# Side-chain replacements in a helical minibinder against a Xanthomonadaceae HTH protein

A protein surface that mixes hydrocarbon with charge poses a double problem: a binder must cover the nonpolar side chains while leaving the charged ones access to water or a partner. The target here, an HTH cro/C1-type domain-containing protein from Xanthomonadaceae, presents such a site, with leucines and valines bordered by arginine, lysine and glutamate. Every structure and binding effect described below is computed, not measured.

Target sequence: MSDERQQFSQRLAEAMRTLGYEPRPAVLFRLFNAKYRGRSVSFQTTSRWLNGHSMPEQDKLQVLAALFGIEPQVLRFGKDSKHRVAETQAAWPSGTGARERQVIEAFLALPPKRRELVGELVKALSKT

Starting minibinder, 87 residues: SLSPELERRLARAARRAERQVDRAFRRLPPGTSREILLLIAARLILDAALDEAGGEDEDSFIAAFRKSPSFRRLIRAVRRRIRRALQ

Co-folded model of the target and the binder:
Amino acid sequence: MSDERQQFSQRLAEAMRTLGYEPRPAVLFRLFNAKYRGRSVSFQTTSRWLNGHSMPEQDKLQVLAALFGIEPQVLRFGKDSKHRVAETQAAWPSGTGARERQVIEAFLALPPKRRELVGELVKALSKT
Amino acid sequence: SLSPELERRLARAARRAERQVDRAFRRLPPGTSREILLLIAARLILDAALDEAGGEDEDSFIAAFRKSPSFRRLIRAVRRRIRRALQ
């Protein structure tokens, strides 16, 4: 009865796909360890998260949530429930969907140098 | 001047980026906004370059990538895909 773990793995995979990533352990391993400041997790750990065989500890859950622009509580427990994340709703323009919020939050959570590079790439893609 | 090895790595990064953008855009729902397509594509391009750099002197590799003909072709190809996705 790992229903909670399986549902977590499905939400994690979906969060990755929303940002355009394939939900594979190798992809998650690289993304996570590039951001996580503690000791690197193993490839096998990322595989277990994606296969529904384990749940991340709270600090790792927060990194995953930031990487993919989703609230930690939503990633862990699912459901677009009535649980309010303080300040999140008030900061978004009317009509901004959950998908758009996720992509933008993931961008904003990048380290400053990576944000700058992504911004320069957006500019290149936007211009003639 | 660029070594042949560096030129091959830059071309690989561009091909990886283009494949990743293709896969991502096929999975996106209809009606995804231009701004969101740009952010997803830009992040995938950066990730492909970092993957090819392999942790070594990433700043130099990314600088070379952005100046390369492979990058210019990649940018044009991705712009076309964004236009197609918005139709």

Each mutant is compared with the parent sequence, the best design up to that point. All replacements are in the binder.

## L to W at position 46

According to the structural model, L to W at position 46 decreases binding. The leucine, in the binder's second helix, rests against target R114 and L117. Tryptophan leaves R114, reaches V118 and L121, and hydrogen-bonds to the L117 backbone. Contacts with target Y21, E22 and R99 are lost elsewhere, suggesting that the ring fits only at its neighbors' expense.

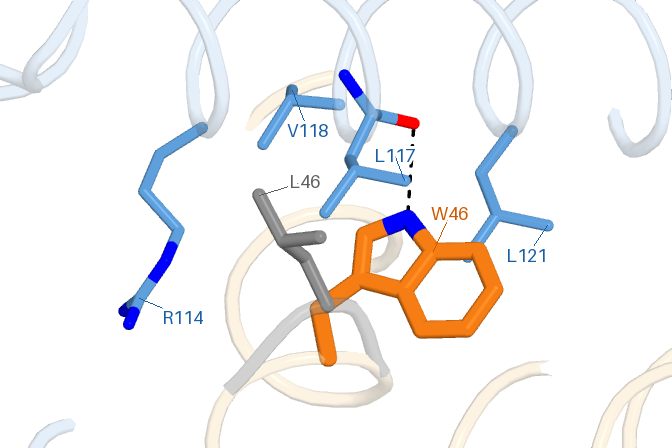
L to W at position 46 beside target R114, L117, V118 and L121, with the old side chain gray, the new one orange and target residues blue. In every panel, a dashed line is a polar contact in that particular model; the description keeps to bonds found in a majority of the models.

## D to S at position 47

With D to S at position 47 in place, predicted binding is about the same. The aspartate hydrogen-bonds to target Y21, whereas serine finds no lasting partner. The bond appears dispensable, perhaps because water can replace it.

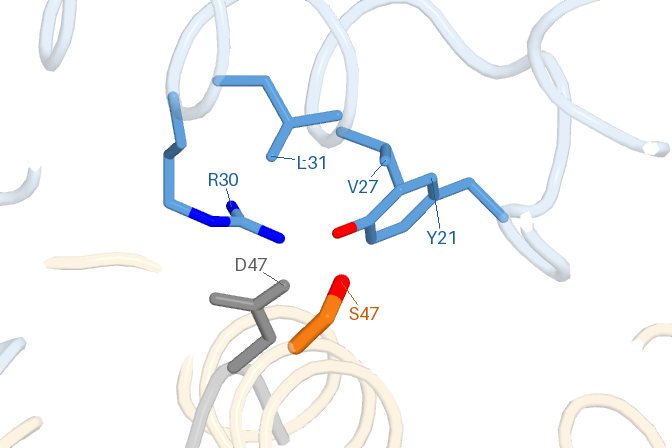
D to S at position 47, with target Y21, V27, R30 and L31.

## A to K at position 42

The binder bearing A to K at position 42 is predicted to bind far worse than the parent sequence. The alanine, in the second helix, lies against target L121. Lysine yields no reliable model of the complex; a long, charged chain presumably cannot fit this nonpolar spot.

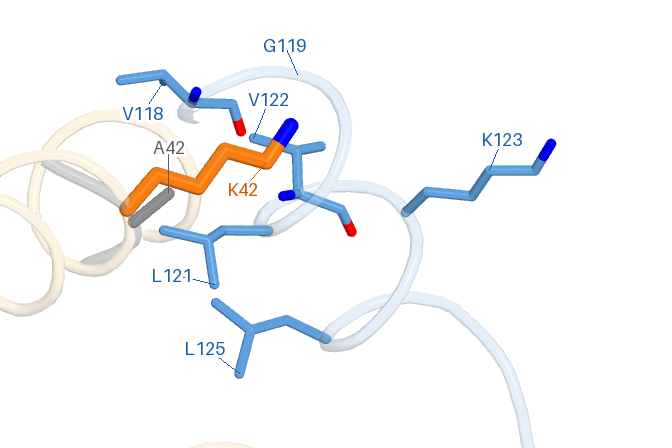
A to K at position 42, overlaid on the parent's pose, with target V118, L121, V122 and L125.

## A to L at position 42

For the mutant with A to L at position 42, predicted binding is greatly diminished. Again no dependable arrangement emerges. Leucine matches the chemistry of target L121, so its failure alongside lysine points to a shortage of room.

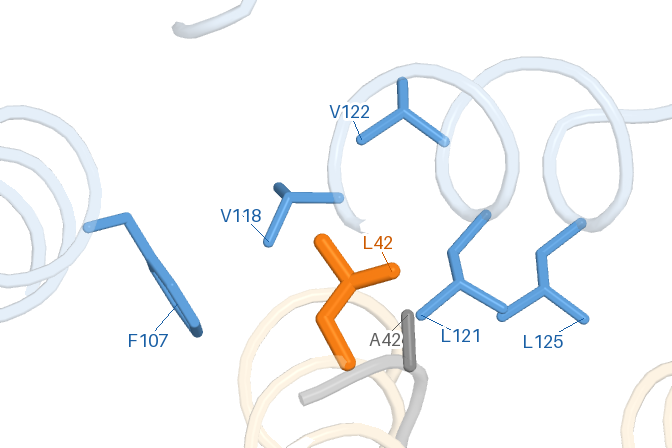
A to L at position 42, with target F107, V118, L121, V122 and L125.

## D to N at position 59

Calculations indicate that D to N at position 59 is roughly neutral toward complex formation. The aspartate, in the third helix, forms a salt bridge with target K113, which the uncharged amide only grazes. The ion pair seems to contribute little.

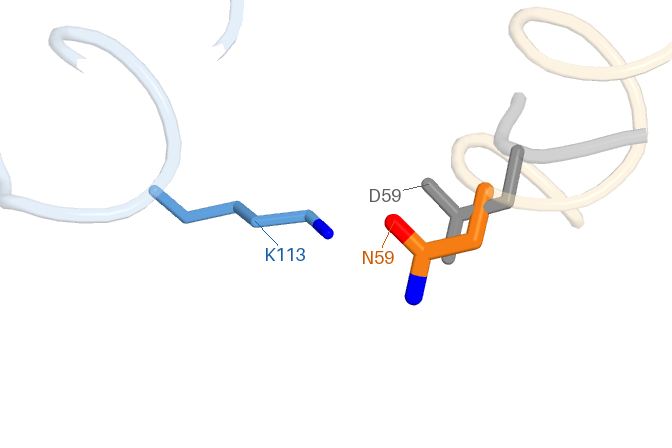
D to N at position 59, with target K113.

## L to G at position 39, A to F at position 42, V to L at position 78

The binder receives L to G at position 39, A to F at position 42 and V to L at position 78. The predicted outcome is a steep decline in binding. Originally, binder L39 covers target V103 and F107, A42 meets L121, and V78 meets L125. The mutant cannot be placed with confidence. Crowding at position 42 would fit the earlier results, but no replacement is isolated.

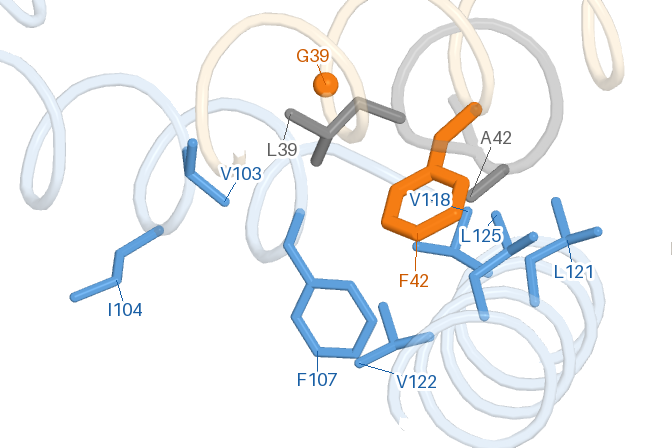
A to F at position 42 and L to G at position 39, with target V103, F107, L121 and L125.

## D to E at position 51

In the model, D to E at position 51 leaves binding essentially unaffected. Both acids, in the second helix, form a salt bridge with target R30, so the extra methylene is evidently accommodated.

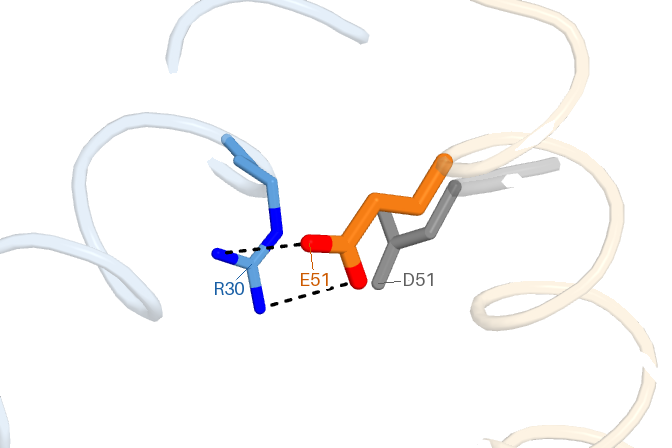
D to E at position 51, with target R30.

## E to D at position 58

With E to D at position 58, the binder is expected to bind about as well as before. Glutamate in the third helix pairs with target R114, while the shorter aspartate makes no persistent contact. This salt bridge, too, appears optional.

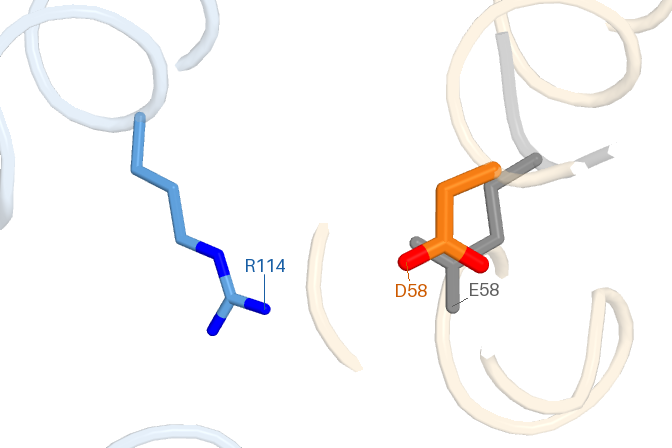
E to D at position 58, with target R114.

## D to S at position 51

The binder bearing D to S at position 51 is predicted to hold the target about as well as the parent sequence. Serine gives up the salt bridge and scarcely reaches target R30. Since glutamate is also tolerated, neither exact length nor negative charge seems necessary.

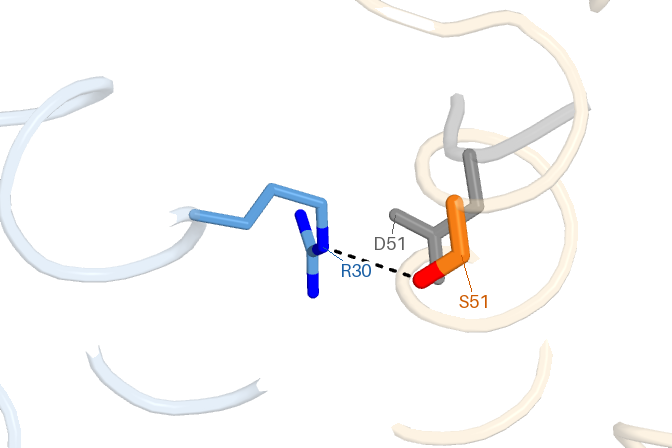
D to S at position 51, with target R30.

## R to W at position 66

For the mutant with R to W at position 66, predicted binding is enhanced. The arginine, in the third helix, forms a salt bridge with target E120. Tryptophan instead hydrogen-bonds to E120 and also lies against L117 and L121. The indole probably suits this boundary because it covers hydrocarbon while offering an NH to the acid. This mutant becomes the parent sequence.

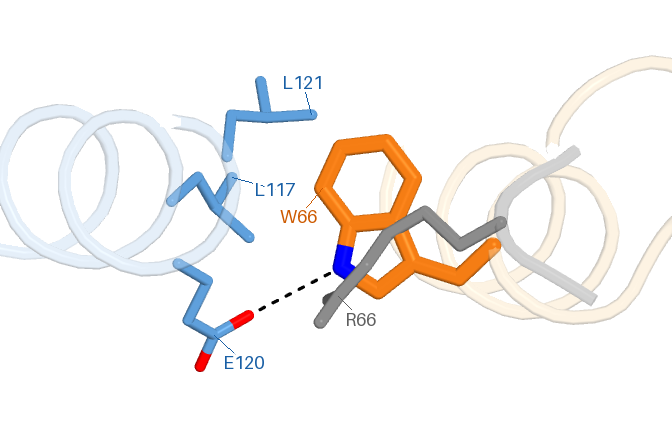
R to W at position 66, with target L117, E120 and L121.

## I to M at position 40

Calculations indicate that I to M at position 40 disfavors complex formation. Both side chains, in the second helix, touch target L19 and V103, so the local contacts do not explain the loss. Elsewhere, binder R27 approaches target R17, a like-charge pairing that may contribute.

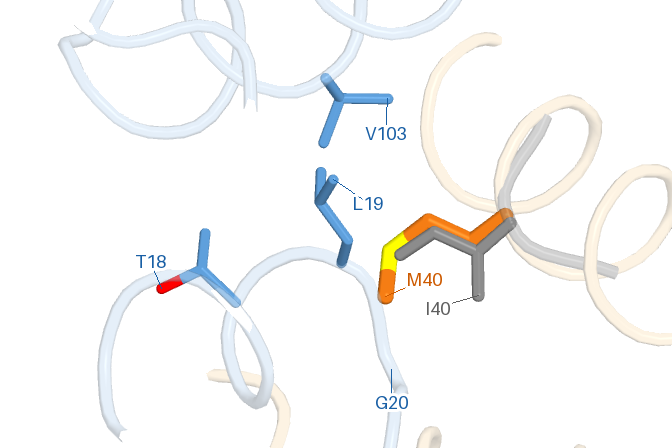
I to M at position 40, with target T18, L19, G20 and V103.

## A to R at position 24, I to R at position 45, D to R at position 51

The binder receives A to R at position 24, I to R at position 45 and D to R at position 51. Predicted binding declines sharply, and no credible complex is obtained. In the parent sequence, binder A24 touches target G20, I45 covers L121 and L125, and D51 pairs with R30. Crowding, burial of charge and repulsion are all possible and cannot be separated.

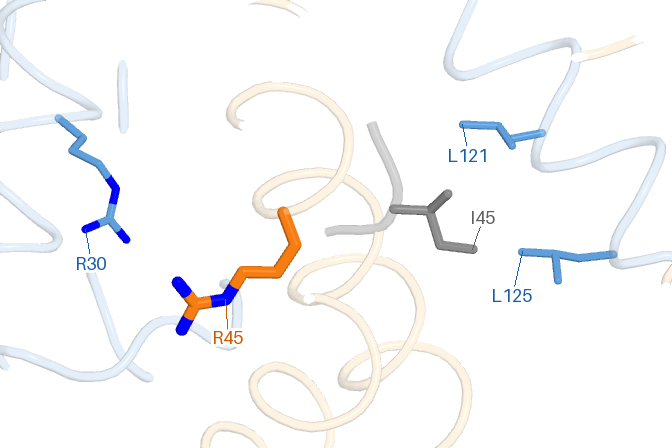
I to R at position 45, overlaid on the parent's pose, with target R30, L121 and L125.

## R to I at position 43, D to Q at position 59, I to Y at position 75

According to the model, R to I at position 43, D to Q at position 59 and I to Y at position 75 together decrease binding greatly. Position 43, in the second helix, trades a hydrogen bond to target Y21 and contact with L110 for V85, F107 and V118. Glutamine loses the salt bridge to target K113. Tyrosine, in the fourth helix, retains target A124 and L125 and adds a backbone hydrogen bond. The binder shifts, losing contacts with target L19, G20 and V122, but the responsible replacement is unknown.

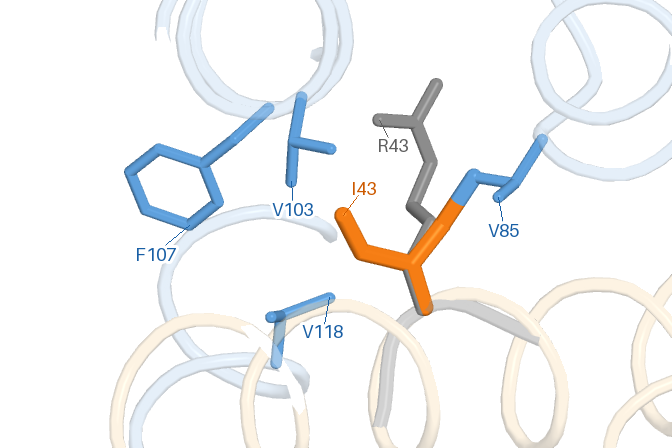
R to I at position 43, with the parent overlaid on the new pose, beside target V85, V103, F107 and V118.

## L to M at position 38

With L to M at position 38, predicted binding is worse. Methionine, early in the second helix, keeps leucine's contacts with target V122 and L125 and adds S126. However, binder R34 loses its hydrogen bond to the S126 backbone, and binder I45 leaves L125. The longer chain may disturb the surrounding fit.

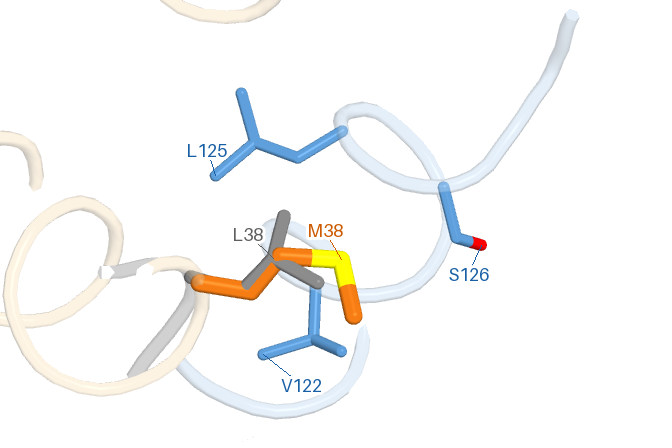
L to M at position 38, with target V122, L125 and S126.

## D to A at position 51, D to E at position 59, W to F at position 66

The binder bearing D to A at position 51, D to E at position 59 and W to F at position 66 is expected to bind worse than the parent sequence. Alanine loses target R30, and glutamate keeps the salt bridge to K113. Phenylalanine still covers target L117 and L121 but cannot hydrogen-bond to E120. Given the earlier tolerance at positions 51 and 59, the missing indole is the likeliest cause, although it is not tested alone.

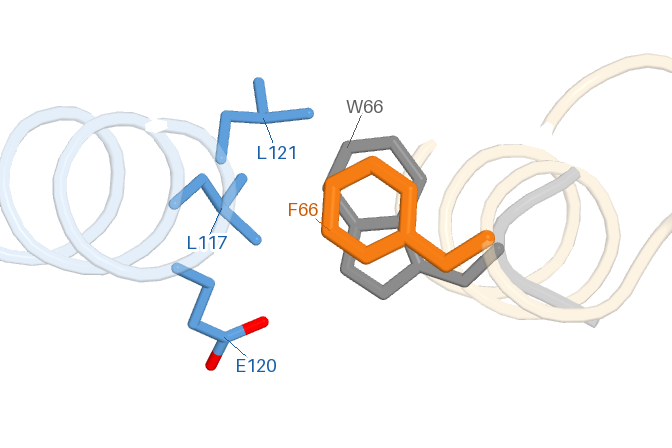
W to F at position 66, with target L117, E120 and L121.

## R to S at position 27

For the mutant with R to S at position 27, predicted binding is largely preserved. The arginine, in the first helix, pairs with target E22, while serine has no consistent partner. Solvation may offset most of this ion pair's benefit.

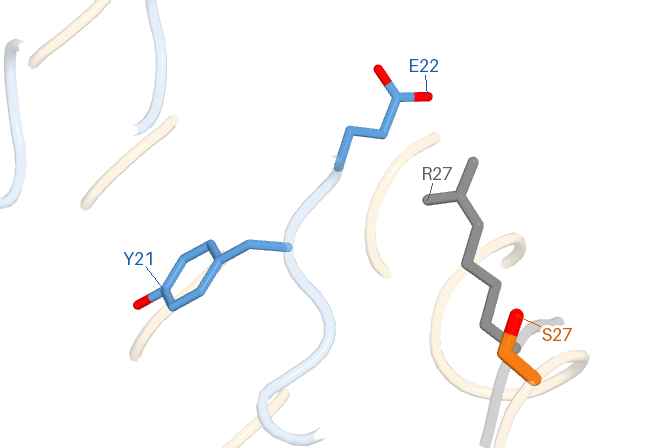
R to S at position 27, with target Y21 and E22.

## A to G at position 42, R to M at position 43, R to Q at position 79

Calculations indicate that A to G at position 42, R to M at position 43 and R to Q at position 79 together favor complex formation. Glycine only brushes target L121, where alanine rested. Methionine gives up the hydrogen bond to target Y21, keeps L110 and adds A106, F107 and V118. Glutamine, in the fourth helix, retains arginine's hydrogen bonds to the backbone of target A124 and K127 and adds L125.

The binder shifts, gaining contacts with target I104 and V118 while losing those from binder A24 to G20, I40 to L19 and D47 to Y21. Closer nonpolar packing is a plausible explanation, but no single replacement can be credited. All three are carried into the new parent sequence.

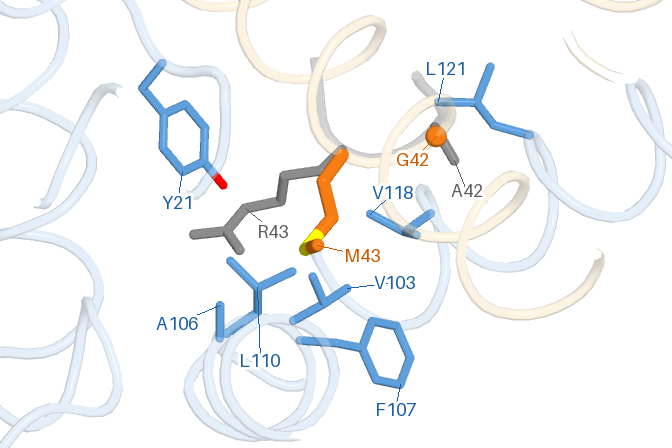
R to M at position 43 and A to G at position 42, with target A106, F107, L110, V118 and L121.

## R to Q at position 27, S to K at position 33, I to Y at position 36

The binder receives R to Q at position 27, S to K at position 33 and I to Y at position 36. The predicted outcome is a decline in binding. Position 27 loses only marginal contacts. Loop position 33 loses its backbone hydrogen bond to target E100, and tyrosine keeps E100 and I104 but abandons V103. The binder also shifts, and either of the latter replacements could be responsible.

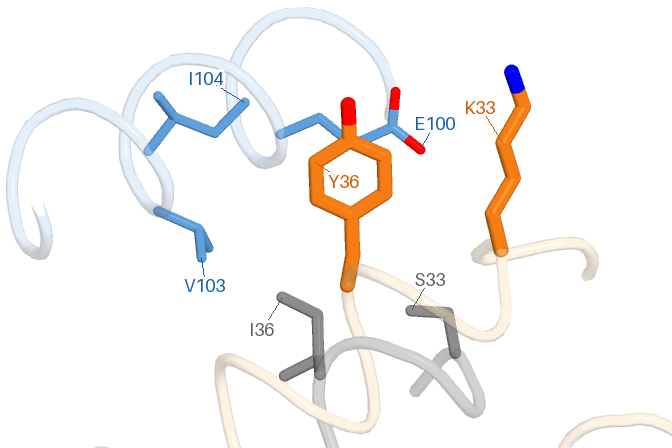
I to Y at position 36 and S to K at position 33, with target E100, V103 and I104.

## E to R at position 5

In the model, E to R at position 5 leaves binding about the same. Neither side chain, near the start of the first helix, maintains contact with the target, which probably explains the indifference to charge reversal.

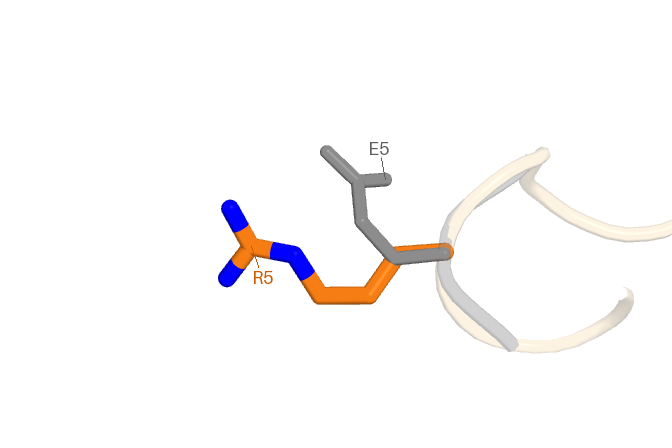
E to R at position 5, with the parent overlaid on the new pose and no target residue near enough to draw.

## The resulting design and what the target favors

The best design carries A to G at position 42, R to M at position 43, R to W at position 66 and R to Q at position 79. Its interface is modelled with confidence, and it is predicted to bind better than the starting design.

Final sequence: SLSPELERRLARAARRAERQVDRAFRRLPPGTSREILLLIAGMLILDAALDEAGGEDEDSFIAAFWKSPSFRRLIRAVQRRIRRALQ

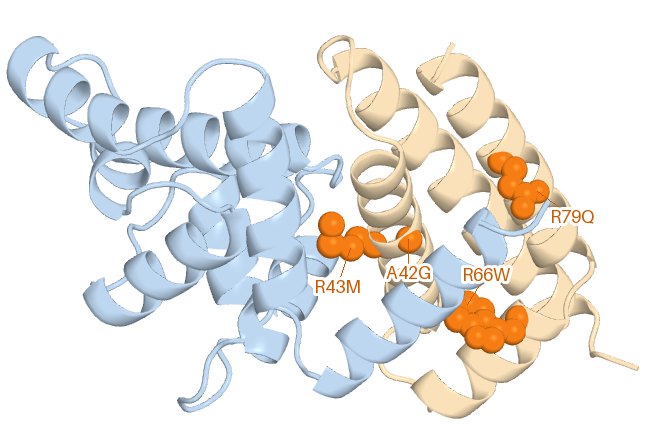
The final complex, with the target pale blue, the binder pale orange and side chains that differ from the start as orange spheres.

The predictions favor a closely fitted nonpolar interface, carried mainly by the binder's second helix. Binder I36, L39 and I40 gather around target V103, M43 covers F107 and L110, and L46 meets L117 and V118. Binder L38, I45, F71, I75 and V78 cover the patch formed by target L121, V122 and L125. Position 42 needs a very small residue. Position 66 favors tryptophan, which serves both target L121 and E120, while Q79 hydrogen-bonds to the backbone near the target's C-terminus. Support for G42, M43 and Q79 applies only to their combination.

The predictions argue against bulk at position 42, tryptophan at 46, and methionine at 38 or 40. Polar contacts from binder positions 27, 47, 51, 58 and 59 can each be given up at little predicted cost, so the modelled fit against the target's hydrophobic helices deserves priority over these peripheral interactions.